# Designing an antibody Fv against a DUF5659 domain-containing protein

The target is the DUF5659 domain-containing protein from Candidatus Uhrbacteria.

Target sequence: MSMTNRLDPDSFWRTSDLSLSALVLLYRPLEAIEKQPDQRKADFLYAHDAELDDLVERFWRGEVRVDPRQYFTALREIKARLYEN

Starting VH and VL, the first parent sequence, numbered sequentially along each chain: VH: EVQLVESGGGLVQPGGSLRLSCAASGFTVSDYYMHWVRQAPGKGLEWVAATYPGDGYTTYADSVKGRFTISADTSKNTAYLQMNSLRAEDTAVYYCARESVLSPGVLDYWGQGTLVTVSS VL: DIQMTQSPSSLSASVGDRVTITCRASQSVWEFLAWYQQKPGKAPKLLIYSADTLQSGVPSRFSGSRSGTDFTLTISSLQPEDFATYYCQQDLASTTFGQGTKVEIK

Predicted structure:
Amino acid sequence: MSMTNRLDPDSFWRTSDLSLSALVLLYRPLEAIEKQPDQRKADFLYAHDAELDDLVERFWRGEVRVDPRQYFTALREIKARLYEN
Amino acid sequence: EVQLVESGGGLVQPGGSLRLSCAASGFTVSDYYMHWVRQAPGKGLEWVAATYPGDGYTTYADSVKGRFTISADTSKNTAYLQMNSLRAEDTAVYYCARESVLSPGVLDYWGQGTLVTVSS
Amino acid sequence: DIQMTQSPSSLSASVGDRVTITCRASQSVWEFLAWYQQKPGKAPKLLIYSADTLQSGVPSRFSGSRSGTDFTLTISSLQPEDFATYYCQQDLASTTFGQGTKVEIK
Repeated sequence: MSMTNRLDPDSFWRTSDLSLSALVLLYRPLEAIEKQPDQRKADFLYAHDAELDDLVERFWRGEVRVDPRQYFTALREIKARLYEN
Repeated sequence: EVQLVESGGGLVQPGGSLRLSCAASGFTVSDYYMHWVRQAPGKGLEWVAATYPGDGYTTYADSVKGRFTISADTSKNTAYLQMNSLRAEDTAVYYCARESVLSPGVLDYWGQGTLVTVSS
Repeated sequence: DIQMTQSPSSLSASVGDRVTITCRASQSVWEFLAWYQQKPGKAPKLLIYSADTLQSGVPSRFSGSRSGTDFTLTISSLQPEDFATYYCQQDLASTTFGQGTKVEIK
């Protein structure tokens, strides 16, 4: 079973920002992690829709509030996924 | 002001037990990952264990698994390290540290340390 | 297990010198690397996290960088208060520290 075969670049939103990725993970599952060859950074891929666009916009406006425990859990989950790859 | 104060160190024989305490002030321990890091005399830093007192999650270095137990009492705002089956190589200054909210995994506040000496 | 190897083990330098300390991870830790300063008899103090971000209150003469699994702490102009031992720490998995680099006055 290949998790990466489900992804279409036109259907997915991506970020290399760990903090933003951890926020998005609170609202929807992480679909994939893709390594950036030149910079040795990872891109975190999520299903793209209008709700995600709204969340990201609110994040940059400083309007998002999160439970600290859930946010820390999300960050550790992302780190676990990075360690596995 | 954030403060961490370790206590409970001392001299113990091999095979013995000690319990270290880390009294926290200026923040609530149940909101943070709390860590123990040790440093043998003249040596470097070695991570030992961590806990998130809010849900009881714990994790340990391989060198102490099965012998050490990290815990917390949130009503006393205090973290603990129960050390059993102590060995000479456990001799170290033991530091309590708080994990950063801004950079998880990173230790932004440390106590002064408490010395544990395991010797016959 | 992820091993962190620091070099050099020690160095001697004069006030005003540019000092470079290296930390190598045994496998990729991405950007999850921090640097700490420790003076004799004191607890470590956080200097840099996420490879290159200065902790609040840390002087700008300190900087961090990453090239693959190699990480560098640089002190651009060494000051008297910078004579200490420096440790790197990876926090991707099961937190590990480097062995330390002692910076001594020449």

Every structure and every effect described here was computed, not measured: the complexes were predicted, then judged at the binding interface.

1. The first variant combined three mutations: VH Y52W in CDR-H2, with VL L92F and VL A93G in CDR-L3. It was predicted to bind more weakly than the parent sequence, which stayed in place. Two positions gained a larger aromatic ring, while Ala93 lost its small methyl group. The model could not settle how either version sat on the target, so there were no trustworthy contacts to compare, and the result remained unexplained.

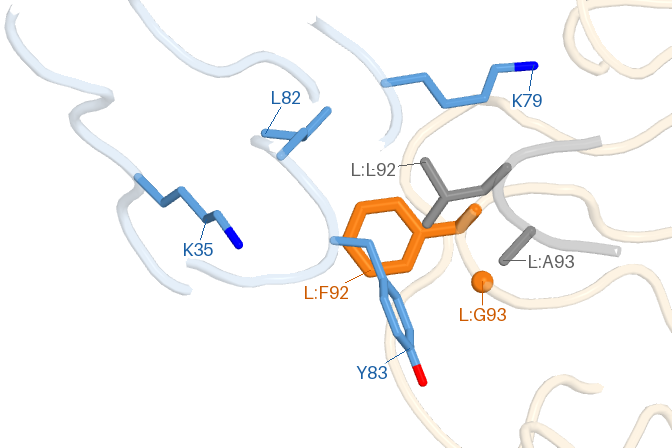
The mutations VL L92F and VL A93G near the target's Lys35, Lys79, Leu82 and Tyr83, with the old side chains in gray, the new ones in orange and the target's residues in blue. Dashes in these pictures mark polar contacts in a single prediction; the text goes by what most predictions agree on, which may be fewer bonds.

2. Next came VH E99M + VH S100I, side by side in CDR-H3. This pair was predicted to impair binding, and the parent sequence was kept. The mutations replaced an acidic and a small polar side chain with two greasy ones. Loss of the negative charge may have hurt, since this target is rich in Lys and Arg, but with no reliable placement before or after, that was only a guess.

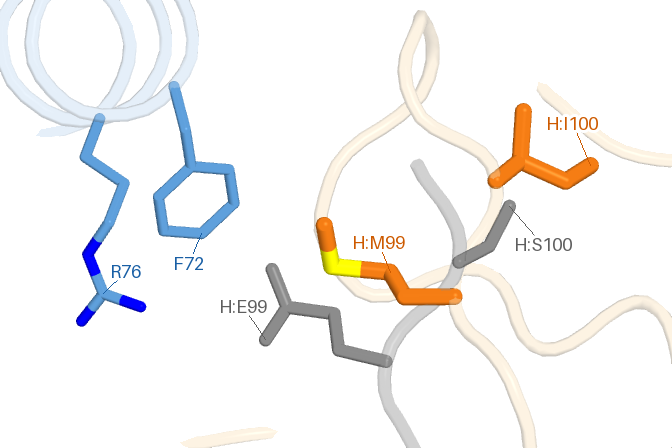
The mutations VH E99M and VH S100I near the target's Phe72 and Arg76.

3. The third variant carried VH D55H in CDR-H2 and VL F32H in CDR-L1. It was expected to reduce affinity, so the parent sequence again stood. One mutation removed an acid, and the other exchanged a greasy ring for a more polar one. Neither residue had a dependable position against the target in either model, so the contacts could not say which change mattered.

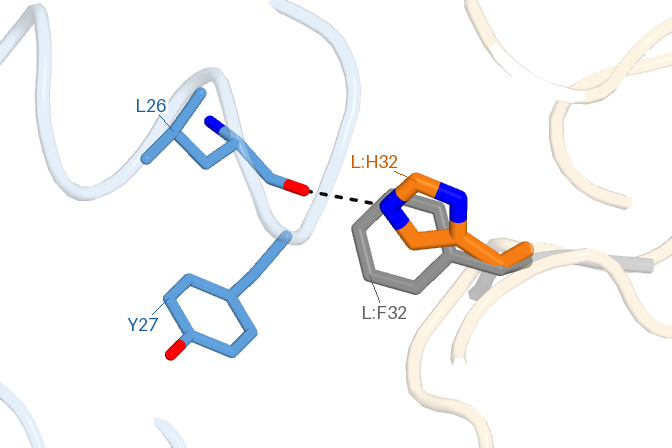
The mutation VL F32H near the target's Leu26 and Tyr27, with the old binder laid onto the new pose.

4. Here three VH mutations arrived together: G54Y in CDR-H2, and S100D + V101I in CDR-H3. The variant was predicted to improve binding and became the new parent sequence. It also gave the first usable view of the interface. VH Tyr54 lay against the target's Arg69, VH Ile101 rested on the target's Phe72, and VH Asp100 only grazed that same Phe72. A plausible reason is that Tyr54 and Ile101 offered more surface than the Gly and Val they replaced, though the three effects were not separated.

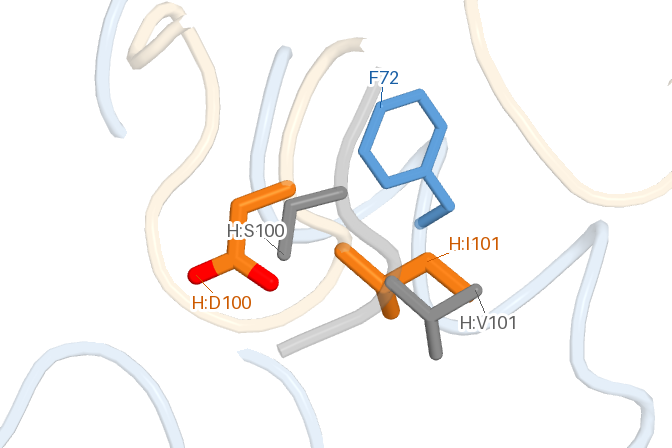
The mutations VH V101I and VH S100D near the target's Phe72.

5. On that new parent, the next variant joined VH Y54F with VL L92F. It was predicted to diminish binding, and was not carried forward. In the parent, VH Tyr54 contacted the target's Arg69, while VL Leu92 sat among Lys79, Leu82 and Tyr83 on a target helix. Neither contact could be placed reliably in the variant. Phe lacks the polar hydroxyl of Tyr, which may have mattered beside Arg69, but the second mutation clouds that reading.

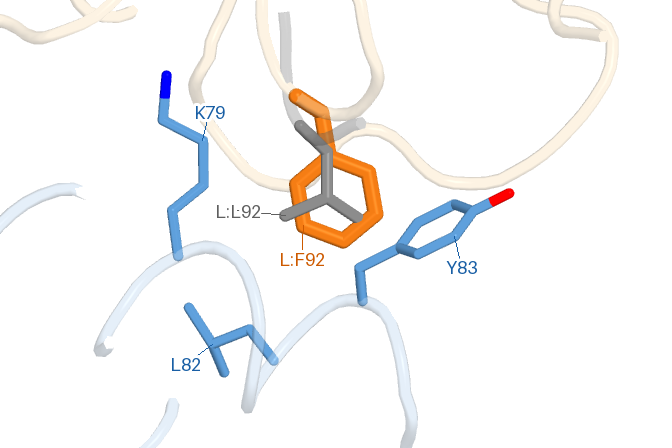
The mutation VL L92F near the target's Lys79, Leu82 and Tyr83.

6. Then the light chain changed at two neighboring contact points, with F32L in CDR-L1 and L92W in CDR-L3. This variant was predicted to bind much more weakly, so the parent sequence stayed. VL Phe32 had covered the target's Leu18, Lys79 and Leu82, and VL Leu92 had touched Lys79, Leu82 and Tyr83. Both sets of contacts lost their reliable placement. Perhaps the far bulkier Trp did not fit where Leu had been, but the loss of the Phe ring could equally have contributed.

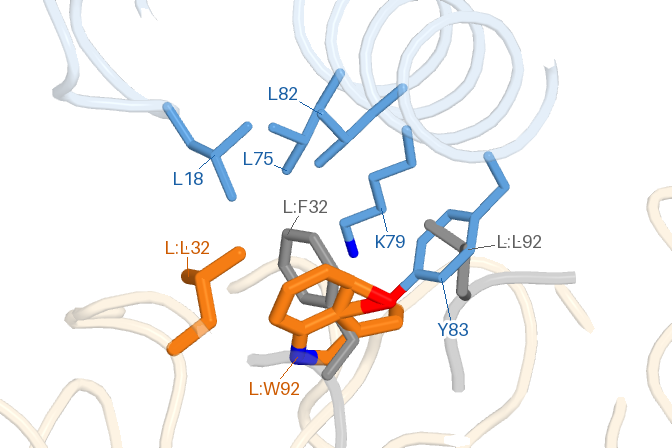
The mutations VL L92W and VL F32L near the target's Leu18, Leu75, Lys79, Leu82 and Tyr83.

7. The seventh variant paired VL W30Y in CDR-L1 with VL A93G in CDR-L3. It was predicted to bind more tightly and became the parent sequence. That is curious, because contacts were lost. VL Trp30 had touched the target's Lys35, Lys41, Ala42 and Leu82, and its side chain had hydrogen-bonded to the backbone of Leu82. VL Tyr30 kept only Lys41 and Leu82, and VL Gly93 made a lighter contact with Tyr83 than Ala93 had. Elsewhere, VH Pro104 gained contact with Arg76. The contacts alone do not explain the gain.

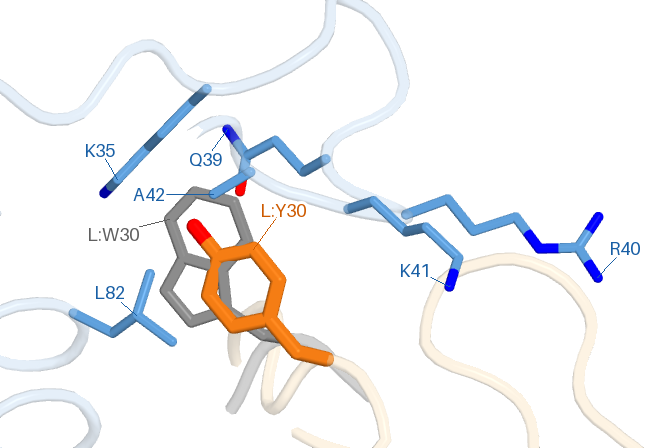
The mutation VL W30Y near the target's Lys35, Gln39, Arg40, Lys41, Ala42 and Leu82.

8. Three CDR-H3 mutations followed: VH E99D + I101W + P104W. Together they were expected to reduce affinity, and the parent sequence was retained. VH Glu99 had formed a salt bridge with the target's Arg76, and Asp99 did not; its shorter side chain may be the reason. VH Trp101 kept Phe72 and added Leu75. VH Trp104 kept Leu75 and its backbone hydrogen bond to Lys79, but exchanged Phe72 and Arg76 for Leu18 and Lys79. VH Asp55 picked up a salt bridge with Arg76, VH Tyr57 also reached that Arg, and VH Tyr33 lost Phe72.

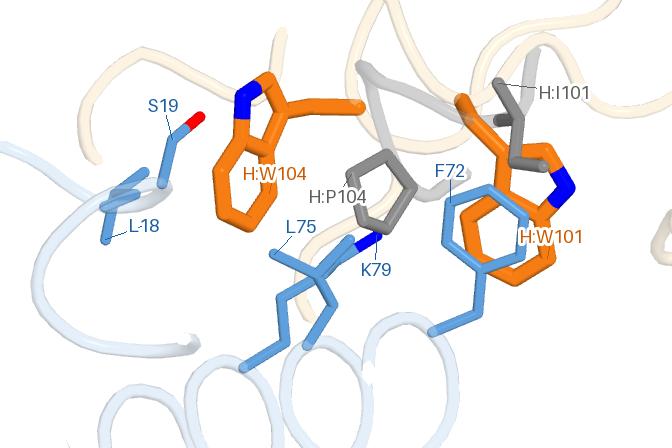
The mutations VH P104W and VH I101W near the target's Leu18, Ser19, Phe72, Leu75 and Lys79, with the old binder laid onto the new pose.

9. The next variant put VH S30R in CDR-H1 together with VL Y30W in CDR-L1, the latter restoring an earlier residue. It was predicted to impair binding, and the parent sequence remained. VL Trp30 kept the target's Lys41 and Leu82 and even regained Ala42. VH Ser30 had made a slight contact with Arg69, which Arg30 lost. Repulsion between two positive charges is a likely reason for that loss, although the step back to Trp may also have counted.

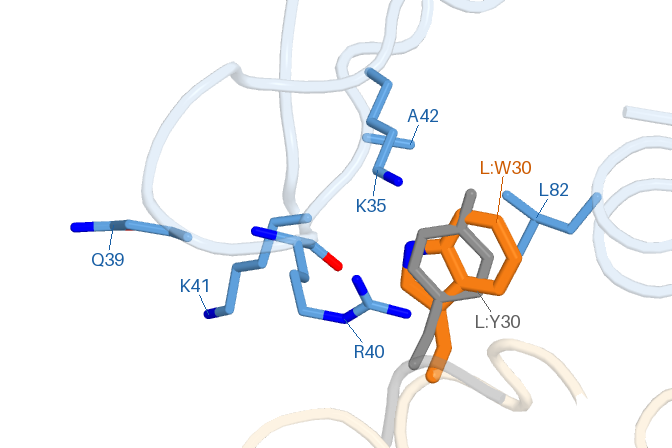
The mutation VL Y30W near the target's Lys35, Gln39, Arg40, Lys41, Ala42 and Leu82.

10. Two heavy-chain tyrosines were then replaced, through Y33R in CDR-H1 and Y54V in CDR-H2. Binding was predicted to be greatly diminished, and the parent sequence held. VH Tyr33 had touched the target's Phe72 and Arg76 and hydrogen-bonded to Arg76, while VH Tyr54 had covered Arg69. The model no longer placed either residue dependably. An Arg facing Arg76 would bring like charges together, which probably hurt, though the loss of Tyr54 was not tested separately here.

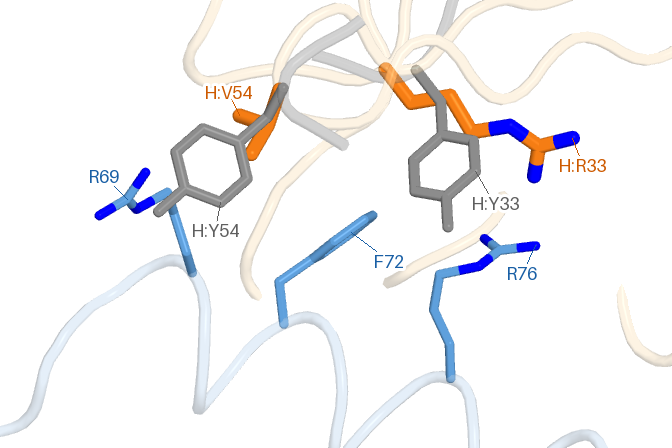
The mutations VH Y33R and VH Y54V near the target's Arg69, Phe72 and Arg76.

11. This variant held VH E99S in CDR-H3 and VL S28D in CDR-L1. It was predicted to bind more weakly, leaving the parent sequence unchanged. The uncharged VH Ser99 could not replace the salt bridge that Glu99 had made with the target's Arg76, a probable part of the cost. VL Ser28 had contacted Gln39 and hydrogen-bonded to its backbone; Asp28 met Arg40 instead. The whole pose also shifted. VH Asp55 and Tyr57 gained Arg76 and VH Leu102 gained Phe72, while VH Tyr33, Tyr52 and Pro104 all lost Phe72.

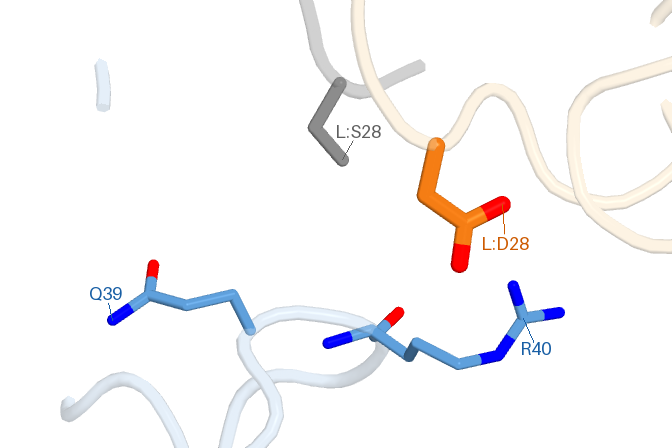
The mutation VL S28D near the target's Gln39 and Arg40.

12. VH Y54F returned, now alongside VL F32P in CDR-L1. The pair was predicted to impair binding severely, and the parent sequence stayed. VH Tyr54's contact with the target's Arg69 and VL Phe32's contacts with Leu18, Lys79 and Leu82 both became unreliable. Pro lacks the broad aromatic face of Phe, a reasonable suspect at position 32, but the two mutations cannot be pulled apart.

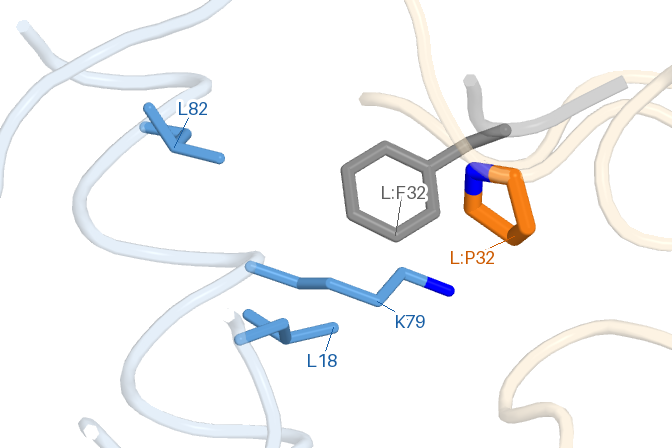
The mutation VL F32P near the target's Leu18, Lys79 and Leu82, with the variant laid onto the earlier design's pose.

13. Both mutations in the next variant fell in CDR-L1: VL S28H + F32D. It was predicted to bind far more weakly, so nothing carried forward. VL Ser28 had touched the target's Gln39 and hydrogen-bonded to its backbone, and VL Phe32 had lain against Leu18, Lys79 and Leu82. Neither replacement had a trustworthy placement. A charged Asp is a poor match for the greasy Leu18 and Leu82, which may explain much of the drop.

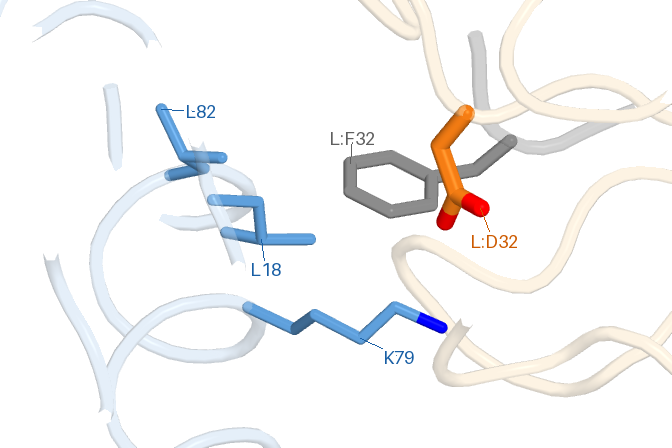
The mutation VL F32D near the target's Leu18, Lys79 and Leu82.

14. Three mutations came next: VH L102P in CDR-H3, VL F32Y in CDR-L1 and VL L92Y in CDR-L3. The variant was expected to reduce affinity greatly, and the parent sequence was kept. VH Leu102 had made only a slight contact with the target's Leu75. VL Phe32 had covered Leu18, Lys79 and Leu82, and VL Leu92 had touched Leu82 and Tyr83. All became uncertain. Bulk at VL 92 may again have been awkward, but this combination cannot assign the blame.

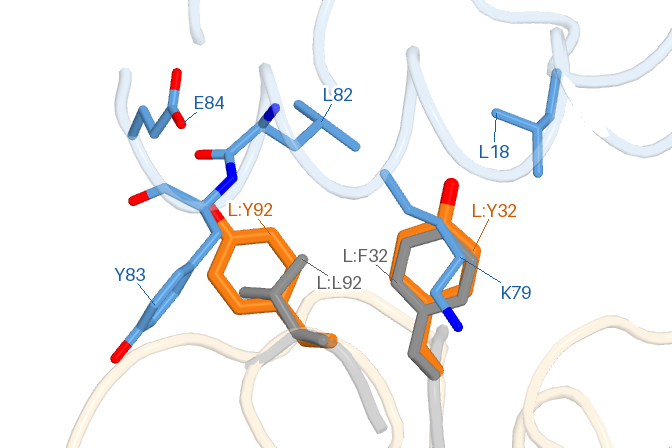
The mutations VL L92Y and VL F32Y near the target's Leu18, Lys79, Leu82, Tyr83 and Glu84, with the variant laid onto the earlier design's pose.

15. VL F32Y appeared again, this time with VL S94P in CDR-L3. The variant was predicted to boost binding and became the new parent sequence. VL Tyr32 kept the target's Lys79 and Leu82 but gave up Leu18. VL Ser94 had touched nothing consistently, whereas Pro94 met Tyr83, probably helped by its less polar side chain. In the heavy chain, the backbones of Ser30, Asp100 and Ile101 gained hydrogen bonds, the first to Arg69 and the others to Arg76. Against that, VH Tyr33 lost Phe72 and its hydrogen bond to Arg76, and VH Tyr52 lost Phe72.

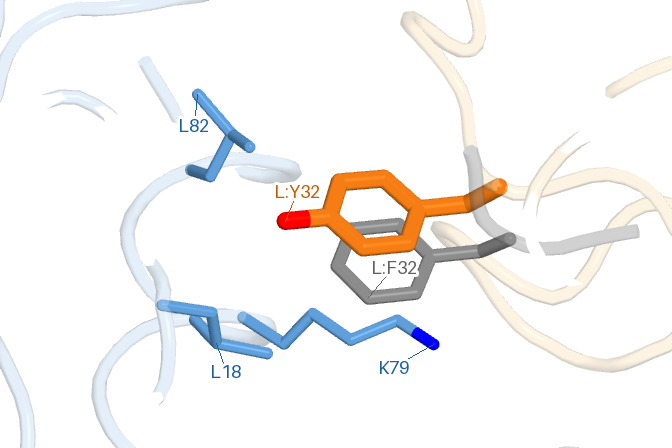
The mutation VL F32Y near the target's Leu18, Lys79 and Leu82.

16. The next variant changed three heavy-chain loops at once: D31W in CDR-H1, Y57T in CDR-H2 and L102E in CDR-H3. Binding was predicted to be much weaker, and the parent sequence stood. VH Trp31 still contacted the target's Arg69, but without the salt bridge Asp31 had made. Position 57 had no lasting contact either way. VH Leu102 had rested on Phe72; Glu102 only brushed Leu75, perhaps because a charged group suits that aromatic ring poorly. The three backbone hydrogen bonds just gained also vanished, though VH Tyr33 regained one to Arg76.

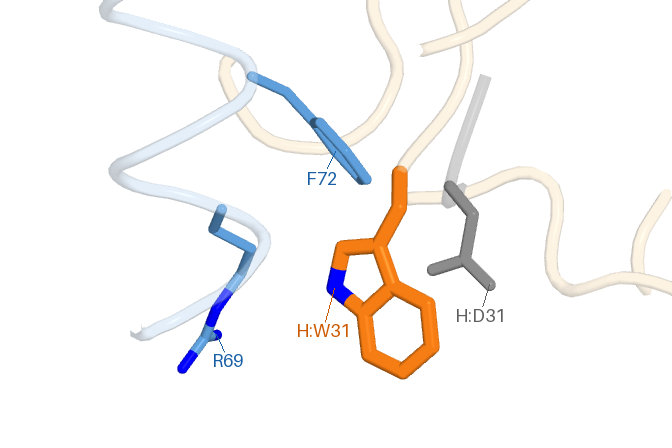
The mutation VH D31W near the target's Arg69 and Phe72.

17. VH D31W came back, now beside VH I101L in CDR-H3. This variant was predicted to improve binding and replaced the parent sequence. VH Trp31 again gave up the salt bridge with the target's Arg69, but now spread over Pro68, Arg69 and Phe72. That wider contact with a large aromatic ring is a plausible source of the gain. VH Leu101 kept both the contact with Phe72 and the backbone hydrogen bond to Arg76. Trp31 was therefore not harmful in every setting.

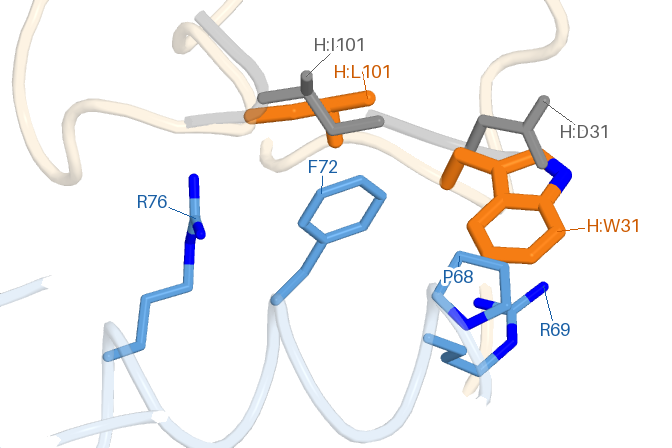
The mutations VH I101L and VH D31W near the target's Pro68, Arg69, Phe72 and Arg76.

That seventeenth variant was the best design overall, predicted to bind far more tightly than the start, with moderate confidence in its interface. It carried VH D31W + G54Y + S100D + V101L and VL W30Y + F32Y + A93G + S94P.

Final VH and VL: VH: EVQLVESGGGLVQPGGSLRLSCAASGFTVSWYYMHWVRQAPGKGLEWVAATYPYDGYTTYADSVKGRFTISADTSKNTAYLQMNSLRAEDTAVYYCAREDLLSPGVLDYWGQGTLVTVSS VL: DIQMTQSPSSLSASVGDRVTITCRASQSVYEYLAWYQQKPGKAPKLLIYSADTLQSGVPSRFSGSRSGTDFTLTISSLQPEDFATYYCQQDLGPTTFGQGTKVEIK

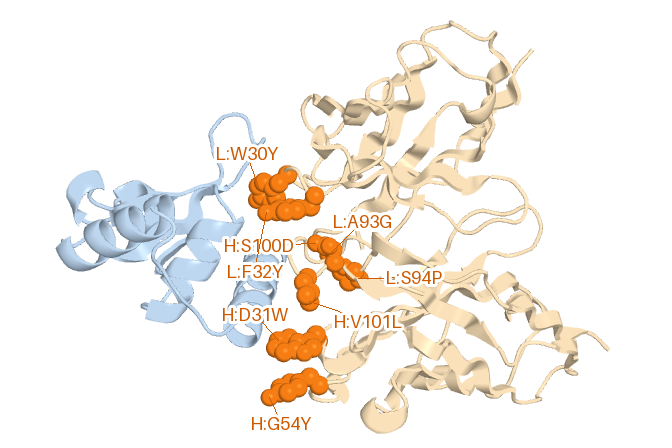
The whole final complex, with the target in pale blue, the binder in pale orange, and the side chains that differ from the start shown as orange spheres.

So what does this target want from a binder? The predictions favor a heavy chain that covers the helix around the target's Arg69, Phe72 and Arg76. VH 54 favored Tyr; both variants with Phe and the one with Val fell back, always with a partner mutation. VH 31 accepted Trp when Leu102 was intact. VH 101 favored a medium-sized greasy side chain, Ile or Leu, while Trp appeared only in a weaker combination. VH 99 favored Glu, which pairs with Arg76: Met, Asp and Ser all came in weaker variants. Keeping Leu at VH 102 also looks prudent.

The light chain covers Lys79, Leu82 and Tyr83. VL 92 favored Leu, since every variant with Phe, Trp or Tyr there was weaker. VL 32 favored an aromatic ring, Phe or Tyr, over Leu, Pro or Asp. VL 30 favored Tyr over Trp, and Pro at VL 94 was part of a gain.

What to avoid follows from the target's charge: added Arg near Arg69 or Arg76 went with losses, as did removal of Glu99. Most of these mutations traveled in company, so each preference is a lead to test singly, and whether any of these designs truly binds is unknown.